# An antibody Fv against a Bradyrhizobium PqqD family protein

Target, a PqqD family protein from Bradyrhizobium: MALTTTVPQLISQQFDSEVVLANYQNGVYYNLDGSAAQIWLGLKANRTVEEIARALADTTGDDPASIAQAVQAFTDSMLAEGLIAEGTADARLETWAPVLSGAFVTPEFQRFDNLRELLLMDPVHDAGEEGWPLREPHDG

Starting Fv, numbered sequentially along each chain: VH: EVQLQQSGPELVKPGASVKISCKASGYIFTHFFMNWVKQSHGKNLEWIGLIRPKKGNARYNQKFKGKATLTVDKSSRTAYMELLSLTSEDSAVYYCARMTWLTTSLDVWGAGTTVTVSS VL: DIQMTQTTSSLSASLGDRVTISCRASQDVEYYLHWYQQKPDGTVNLLIFYSYILQSGVPSRFSGSGSGTDYSLTISNLEQEDIATYFCQQGYYVPVTFGGGTKLEIK

Computed backbone of the complex, before any changes:
Amino acid sequence: MALTTTVPQLISQQFDSEVVLANYQNGVYYNLDGSAAQIWLGLKANRTVEEIARALADTTGDDPASIAQAVQAFTDSMLAEGLIAEGTADARLETWAPVLSGAFVTPEFQRFDNLRELLLMDPVHDAGEEGWPLREPHDG
Amino acid sequence: EVQLQQSGPELVKPGASVKISCKASGYIFTHFFMNWVKQSHGKNLEWIGLIRPKKGNARYNQKFKGKATLTVDKSSRTAYMELLSLTSEDSAVYYCARMTWLTTSLDVWGAGTTVTVSS
Amino acid sequence: DIQMTQTTSSLSASLGDRVTISCRASQDVEYYLHWYQQKPDGTVNLLIFYSYILQSGVPSRFSGSGSGTDYSLTISNLEQEDIATYFCQQGYYVPVTFGGGTKLEIK
């Protein structure tokens, strides 16, 4: 099954190790951190569920079978929530690997229905001095 | 109502400095980035940089490092831009504009401040 | 720096027409492409953000589309008040960059 992170009306923004997904059509947003953020970023990099699970197992050293089951379950929950869809949209990034410290934690997303309040907050307050919404170009 | 009120037009001599202001009202000043944009000859828009009012730190377009300095005064909800060592190339309209972190769009703009550099 | 190209610098159309303004980015900007209207008096308004999302208060005759490097703004059923210059802006990479603008006149 080919999955895409390109979903109409869904805006994604990454800062540090977290991902915020915002649906401007229904005013709902989601926070993904830890393993949840890395799974979503892996899908955005056009990696299969199997590739993502393998990379997480290699990175954390935890039981591959448990990780594979958790990644599949989380992917199913994102699909049901409309955070990803079936399709072919995402370009495959040449390199991708999860950025995690410590043991694998069961991925979950937090759902909030007050997007307007998010837009009025200072969401980069605790991200330190590098927490800008704009990215550096791909030059070293 | 969200508003950005910019200071009035400036006529300055080459080599001088000018500091223009942008007073914000109708929203929580520290929750948005304040941007500055230069418009030359009523045409080209160039991003100068942005400042995070919460912490007072700024990020600049490399082209304007050394030319522009961005600051804020949280108590008066005012952002400032100082332009140094003015030349005729600095004659332009300068806008302040509010940026939301999630979308990076400039959703509210000031009316602009005309800076004219002439001898 | 990401170059934003609006190949049409000036455009003339009739009331009621449908026009499309194109914007090309030199690299993929991941839908962080925004459209602005600058009225003749210098007033600048956000029309469309994130390629296709209509800003609150903007008439539905404005729409946006595109992804990757190619984006467009469409104005249907042109009205007199649409006389303006239209700019695209990418907000994905630093520095923020703008297109050269497309001036719309109604003949």

All structures and outcomes here come from a prediction model, and none has been tested experimentally.

## CDR-H2, CDR-H3 and nearby light-chain positions

Round 1 combines heavy-chain Trp101Tyr and Leu102Thr with light-chain Tyr52Phe. The tryptophan packs against target Phe15, Leu118 and Pro123, the leucine against Gln13, Tyr24 and Leu119, and the tyrosine grazes Val7 through Leu10. The variant is inferior to the starting design by the score and has no reliable pose. Smaller, more polar CDR-H3 residues may cover this greasy patch poorly.

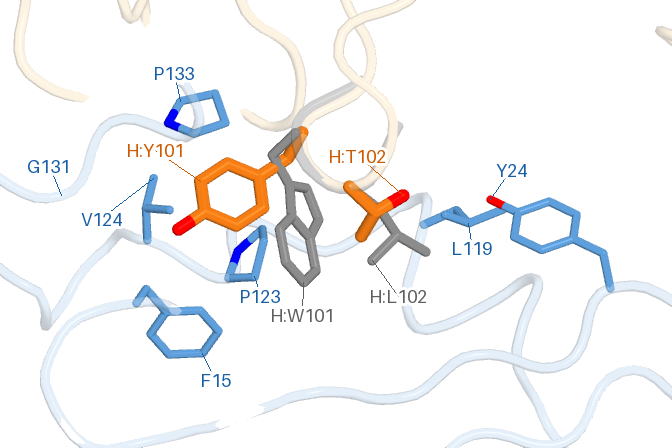
Heavy-chain Trp101Tyr and Leu102Thr, overlaid on the earlier pose near target Phe15 and Leu119, with old side chains gray, new ones orange and target residues blue. Each close-up shows one of several predicted models, with close polar atoms joined by dashes; the discussion ignores those that don't recur across predictions.

Round 2 pairs heavy-chain Arg52Leu with light-chain Phe49Gly. The arginine forms a salt bridge with target Asp122 and touches Val124, His125 and Trp132, while the framework phenylalanine lies on Ile11 and Tyr24. By the score, the result is about level, and the starting design stays. The leucine only brushes target Pro123 and Val124 and the glycine makes no lasting contact, so neither original side chain seems essential.

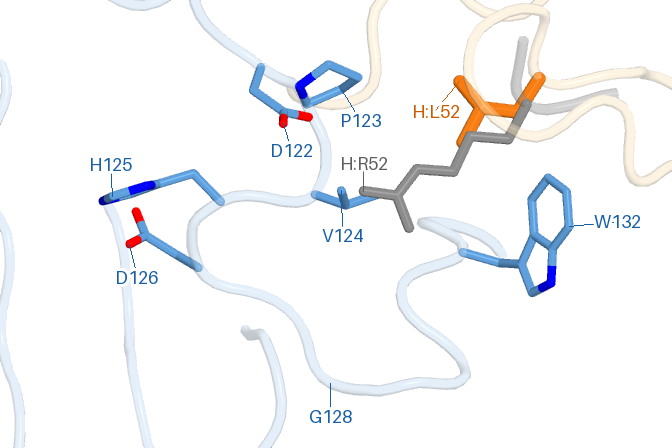
Heavy-chain Arg52Leu beside target Asp122, Val124 and Trp132.

Round 3 tries heavy-chain Arg59Met and light-chain Phe49Val, again replacing the ring on target Ile11 and Tyr24. The arginine rests on target Trp132, hydrogen-bonds to the Leu134 backbone and pairs with Glu136. This design is inferior by the score, and its placement is uncertain. Since glycine was tolerated at light-chain 49, suspicion falls on the arginine's lost polar contacts.

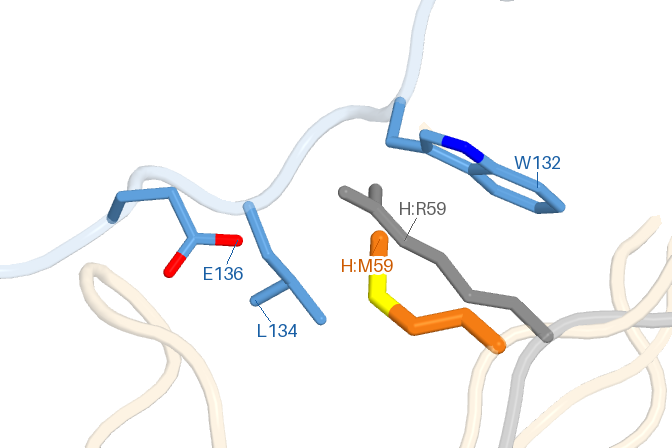
Heavy-chain Arg59Met near target Trp132, Leu134 and Glu136.

Round 4 introduces heavy-chain Thr104Asp, where threonine touches target Pro133 and Leu134, and light-chain Tyr93Asp, where the ring covers Arg135 through Pro137. The pair proves inferior by the score, with no dependable pose. Carboxylates are probably unwelcome against nonpolar residues and near target Glu136.

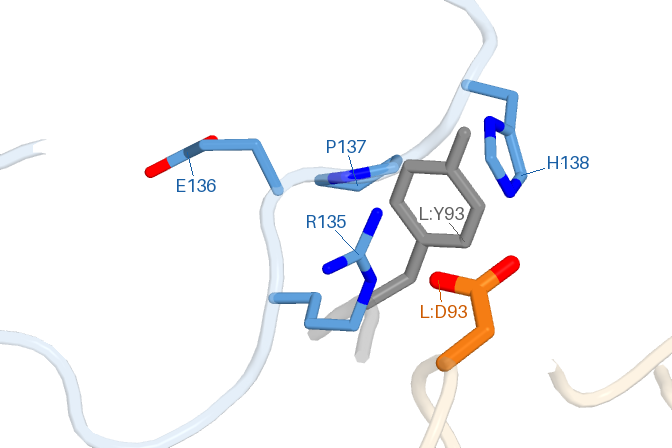
Light-chain Tyr93Asp beside target Arg135, Glu136 and Pro137.

Round 5 repeats heavy-chain Arg52Leu, at the salt bridge to target Asp122, and adds heavy-chain Thr103Arg, where threonine skims target Ile11 and Tyr24. By the score it is inferior, and the model cannot settle on a pose. The leucine was tolerated in round 2, which suggests that the bulky new charge is the problem.

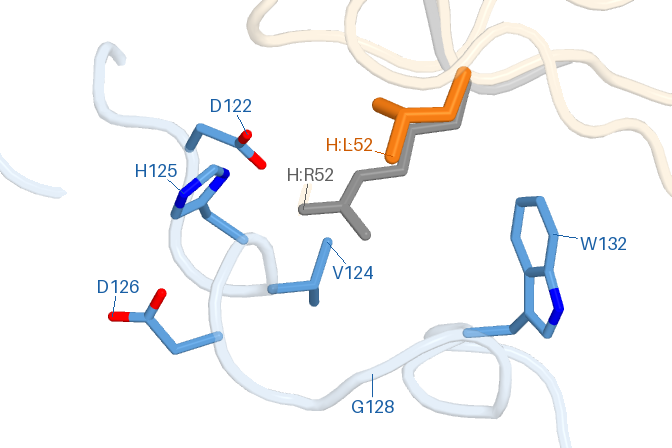
Heavy-chain Arg52Leu, overlaid on the earlier pose near target Asp122 and Trp132.

## The target's strands, helix and Trp132 loop

Round 6 brings heavy-chain His31Asn and Leu102Phe together with light-chain Tyr32Phe. The histidine and tyrosine hydrogen-bond to the backbones of target Leu120 and Ser12, respectively, and the leucine touches Gln13, Tyr24 and Leu119. The design is superior by the score, and all three mutations enter the running best.

The asparagine keeps its predecessor's bond, while light-chain Phe32 packs on target Gln13. Heavy-chain Phe102 reaches target Ile11, Gln13, Phe15, Val20, Ala22, Leu118 and Leu119, and its backbone bonds to Gln13. Heavy-chain Trp101 gains bonds to the target backbone at Leu118 and Met121. Better filling of the hydrophobic pocket between strands and helix is a plausible cause, though no mutation is tested alone.

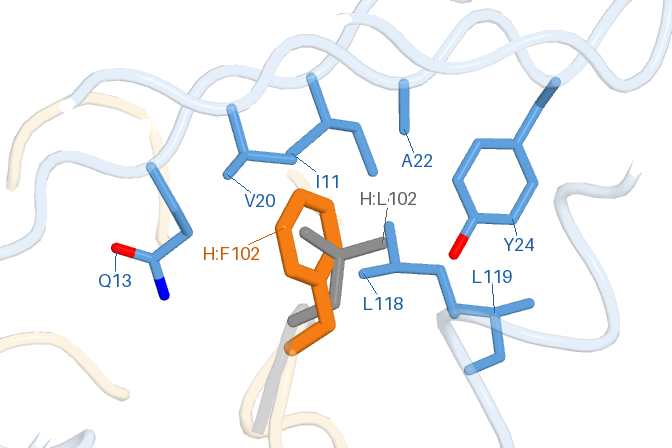
Heavy-chain Leu102Phe among target Ile11, Val20, Ala22 and Leu118.

Round 7 makes light-chain Tyr50Trp and Ile53Val in CDR-L2. Both original residues touch target Ile11, and the isoleucine also meets Gln9. The variant is inferior to the running best by the score. The tryptophan extends to target Tyr24 and Leu119 and the valine meets Tyr24, but heavy-chain Asn31 and Trp101 lose backbone bonds to the target helix. The larger ring may nudge the heavy chain out of place.

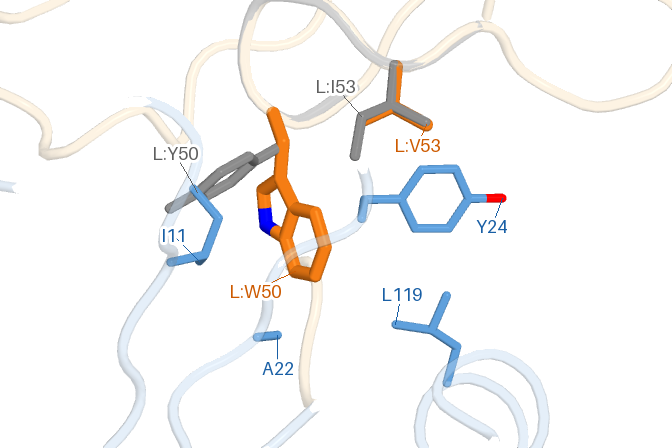
Light-chain Tyr50Trp and Ile53Val near target Ile11 and Tyr24, with the old binder overlaid on the new pose.

Round 8 combines heavy-chain Arg59Phe and Thr104Glu with light-chain Phe32Tyr. The arginine bonds to target Leu134 and Glu136, the threonine touches Pro133 and Leu134, and the phenylalanine meets Gln13. The outcome is far inferior by the score, without a trustworthy pose. Removing a positive charge and adding a negative one near this acidic loop may compound the suspected problems of rounds 3 and 4.

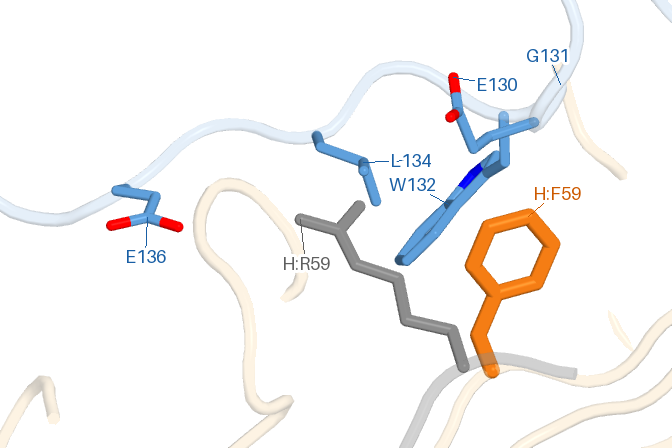
Heavy-chain Arg59Phe near target Trp132, Leu134 and Glu136.

Round 9 tests light-chain Gln27Arg, Tyr31Trp and Tyr50Pro. The glutamine grazes target His138, the first tyrosine hydrogen-bonds to Thr6, and the second packs on Ile11. The score marks this as inferior, and no clear pose emerges. Tryptophan lacks the tyrosine's hydroxyl, and proline could distort CDR-L2.

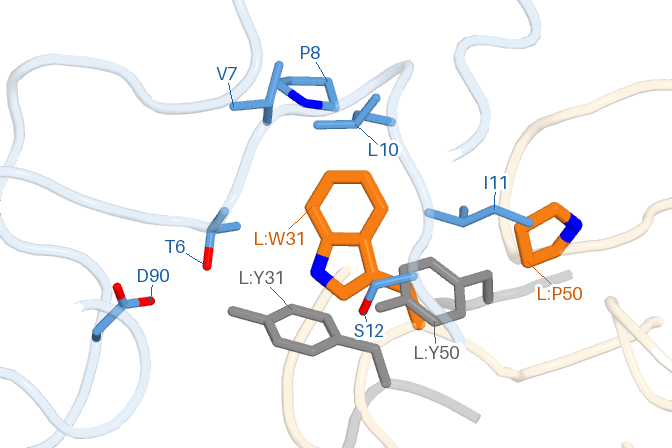
Light-chain Tyr31Trp and Tyr50Pro near target Thr6 and Ile11.

Round 10 joins heavy-chain Phe102Tyr, in the hydrophobic pocket, with light-chain Tyr31Ile and Tyr50Trp, at the contacts with target Thr6 and Ile11. It is inferior by the score. The pose shifts, with both new light-chain residues on target Ile11 and Gln13 and the new tyrosine leaving them for Leu115. Packing on target Leu120 and the heavy-chain Arg52 salt bridge disappear, perhaps because the larger rings cannot fit the earlier arrangement.

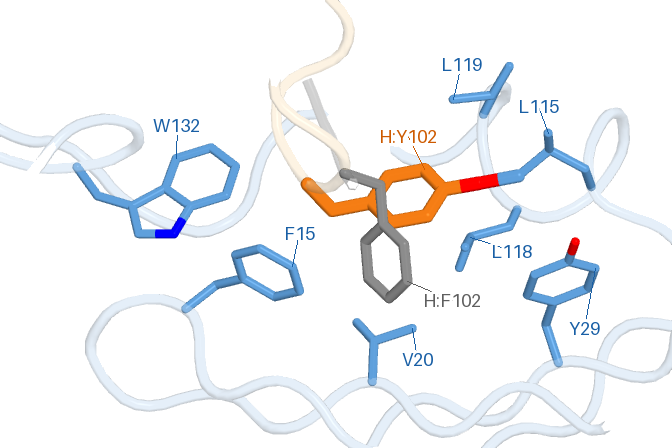
Heavy-chain Phe102Tyr near target Phe15, Val20, Leu115 and Leu118.

## The light-chain loops and the heavy chain around the pocket

Round 11 makes light-chain Glu30Asp, Tyr52Thr and Val94Ser. The glutamate pairs with target Lys44, and the tyrosine bonds to the Val7 and Leu10 backbones. The valine touches target Glu136 and shares a backbone hydrogen bond with Arg135. By the score this design is far superior, and it becomes the running best. The aspartate keeps the salt bridge, the serine keeps the backbone bond and touches target Leu134, and the threonine merely skims Gln9. These contacts do not explain so large a gain.

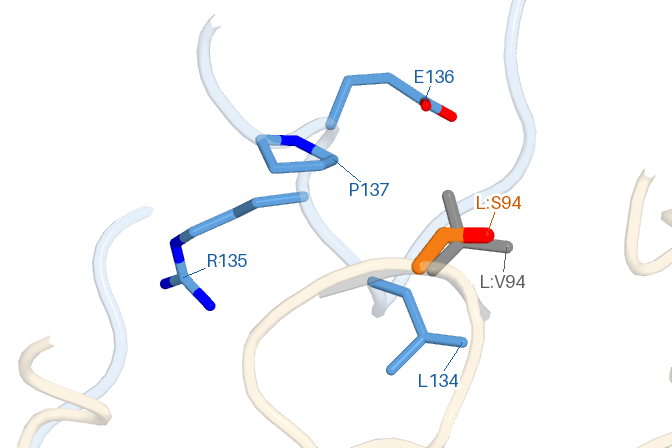
Light-chain Val94Ser beside target Leu134, Arg135 and Glu136.

Round 12 pairs heavy-chain Arg52Asn and Phe102Ser. The arginine now only grazes target Asp122 and Val124, while the phenylalanine fills the pocket. The pair is far inferior by the score. The asparagine packs on target Trp132, but the serine hardly reaches the pocket walls, and heavy-chain Trp101 loses its bond to target Met121. The vacated pocket is the likelier cause.

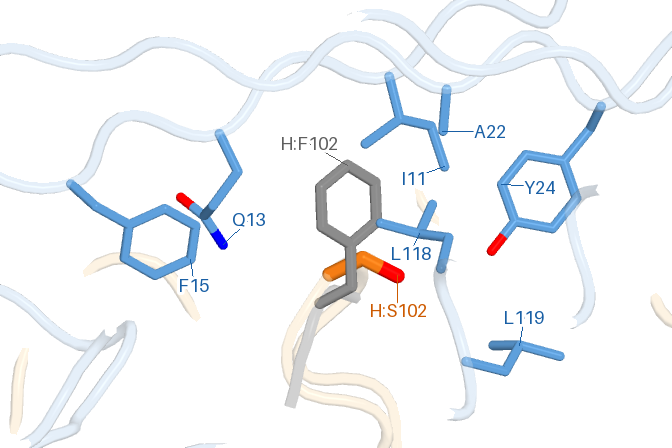
Heavy-chain Phe102Ser near target Ile11, Gln13, Ala22 and Leu118.

Round 13 tries heavy-chain Phe32Ile, where the ring lies on target Leu120, and heavy-chain Thr100Ile, where threonine has no persistent target contact. The result is superior by the score, so both are carried forward. Heavy-chain Ile32 only brushes target Leu120, but heavy-chain Ile100 packs on target Leu119, and heavy-chain Asn31 gains contacts with target Met121 and Asp122. A nonpolar partner for the helix leucine may be what helps.

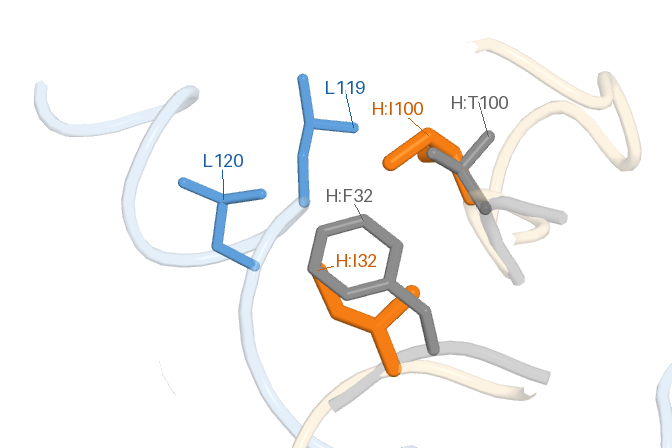
Heavy-chain Phe32Ile and Thr100Ile beside target Leu119 and Leu120.

## CDR-L3 and the heavy-chain loops

Round 14 makes light-chain Tyr93Trp and Val96Ala. The tyrosine covers target Arg135 through Pro137, and the valine touches Leu134. Superior by the score, this variant takes over as the running best. The tryptophan lies on target Arg135 and Pro137, the alanine still meets Leu134, and heavy-chain Arg52 and Asn57 gain packing on target Trp132. A broader ring and a smaller neighbor may let the target loop settle more snugly.

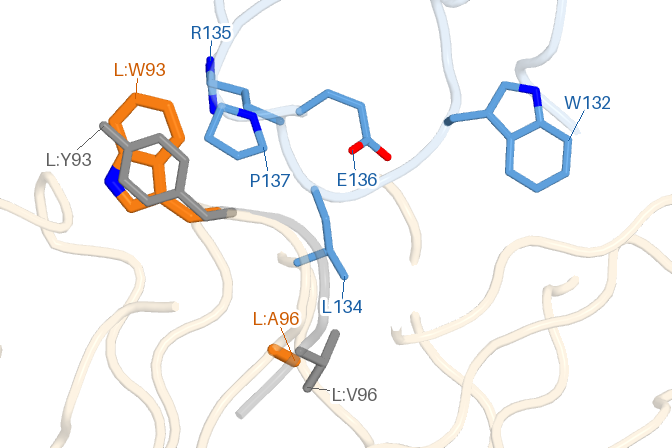
Light-chain Tyr93Trp and Val96Ala along target Leu134 through Pro137.

Round 15 combines heavy-chain Asn31Arg with two reversions, heavy-chain Ile100Thr and light-chain Trp93Tyr. The asparagine touches target Leu120 and Met121, the isoleucine Leu119, and the tryptophan Arg135 and Pro137. The design is inferior by the score. The arginine keeps the backbone bond to target Leu120, but packing on Met121, Leu119 and Pro137 fades, which probably accounts for the decline.

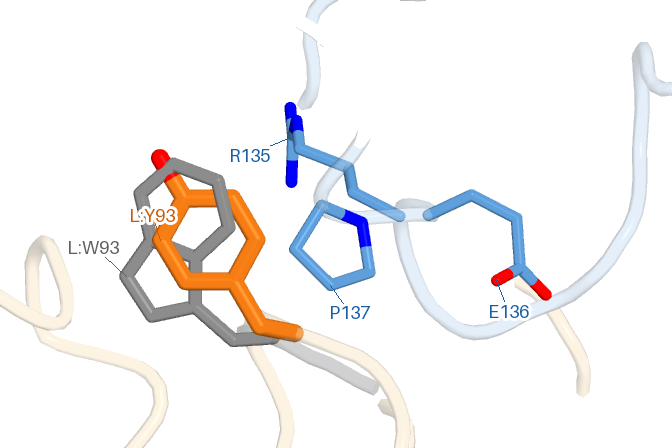
Light-chain Trp93Tyr beside target Arg135 and Pro137.

Round 16 tests heavy-chain Arg59Tyr, where arginine rests on target Trp132, and heavy-chain Phe102Asn in the pocket. The score rates it far inferior, and the pose is unresolved. A small polar residue likely suits the pocket as poorly as in round 12, though the lost arginine may contribute.

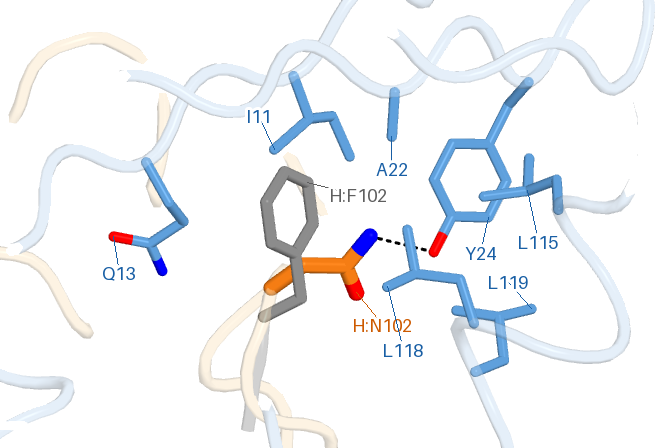
Heavy-chain Phe102Asn near target Ile11, Ala22, Leu118 and Leu119.

Round 17 pairs heavy-chain Asn31Leu, at the bond to the target Leu120 backbone, with heavy-chain Phe102Tyr in the pocket. This variant is far inferior by the score. The leucine packs on target Leu120 but cannot make the side-chain hydrogen bond. The tyrosine keeps the pocket contacts and adds bonds to the target backbone at Ile11, Val20 and Ala22. The lost bond or the cost of burying a hydroxyl may outweigh these additions.

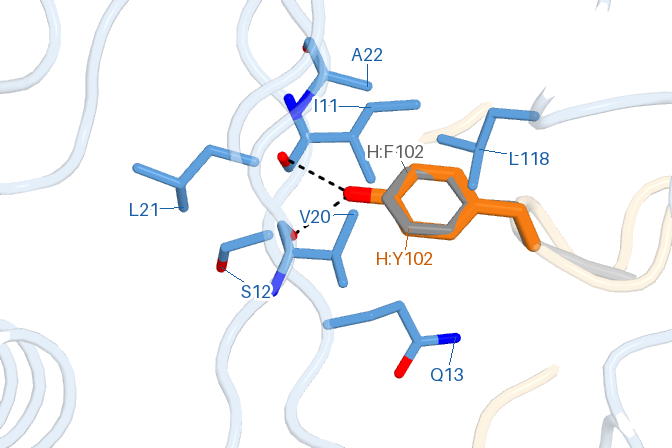
Heavy-chain Phe102Tyr among target Ile11, Val20 and Ala22.

## The whole interface

The best design overall comes from round 14 and carries the mutations of rounds 6, 11, 13 and 14. It is far superior to the start by the score, and its predicted interface is confident.

Final Fv: VH: EVQLQQSGPELVKPGASVKISCKASGYIFTNIFMNWVKQSHGKNLEWIGLIRPKKGNARYNQKFKGKATLTVDKSSRTAYMELLSLTSEDSAVYYCARMIWFTTSLDVWGAGTTVTVSS VL: DIQMTQTTSSLSASLGDRVTISCRASQDVDYFLHWYQQKPDGTVNLLIFYSTILQSGVPSRFSGSGSGTDYSLTISNLEQEDIATYFCQQGYWSPATFGGGTKLEIK

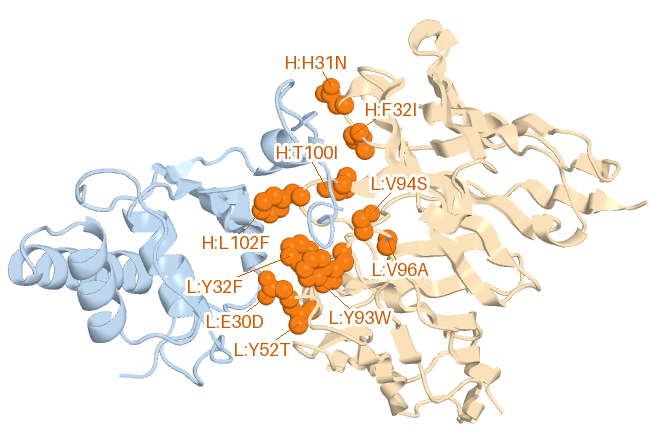
The final complex, with the target pale blue, the binder pale orange and side chains that differ from the start as orange spheres.

The predictions favor a hydrophobic CDR-H3 against the target's strands and Leu118–Leu120 helix: heavy-chain Phe102 in the pocket, Trp101 beside it and Ile100 on target Leu119. Heavy-chain 31 suits a hydrogen-bond donor such as asparagine for the target Leu120 backbone.

Along target Trp132 through Pro137, they favor heavy-chain Arg59, a broad ring at light-chain 93 and small residues at light-chain 94 and 96. At the other light-chain contacts, the best design has aspartate at 30 for target Lys44 and tyrosines at 31 and 50 for target Thr6 and Ile11.

They disfavor polar side chains at heavy-chain 102, even tyrosine, charges at heavy-chain 103 and 104 or light-chain 93, and tryptophan or proline at light-chain 50. Every round changes several residues, so these preferences remain inferences.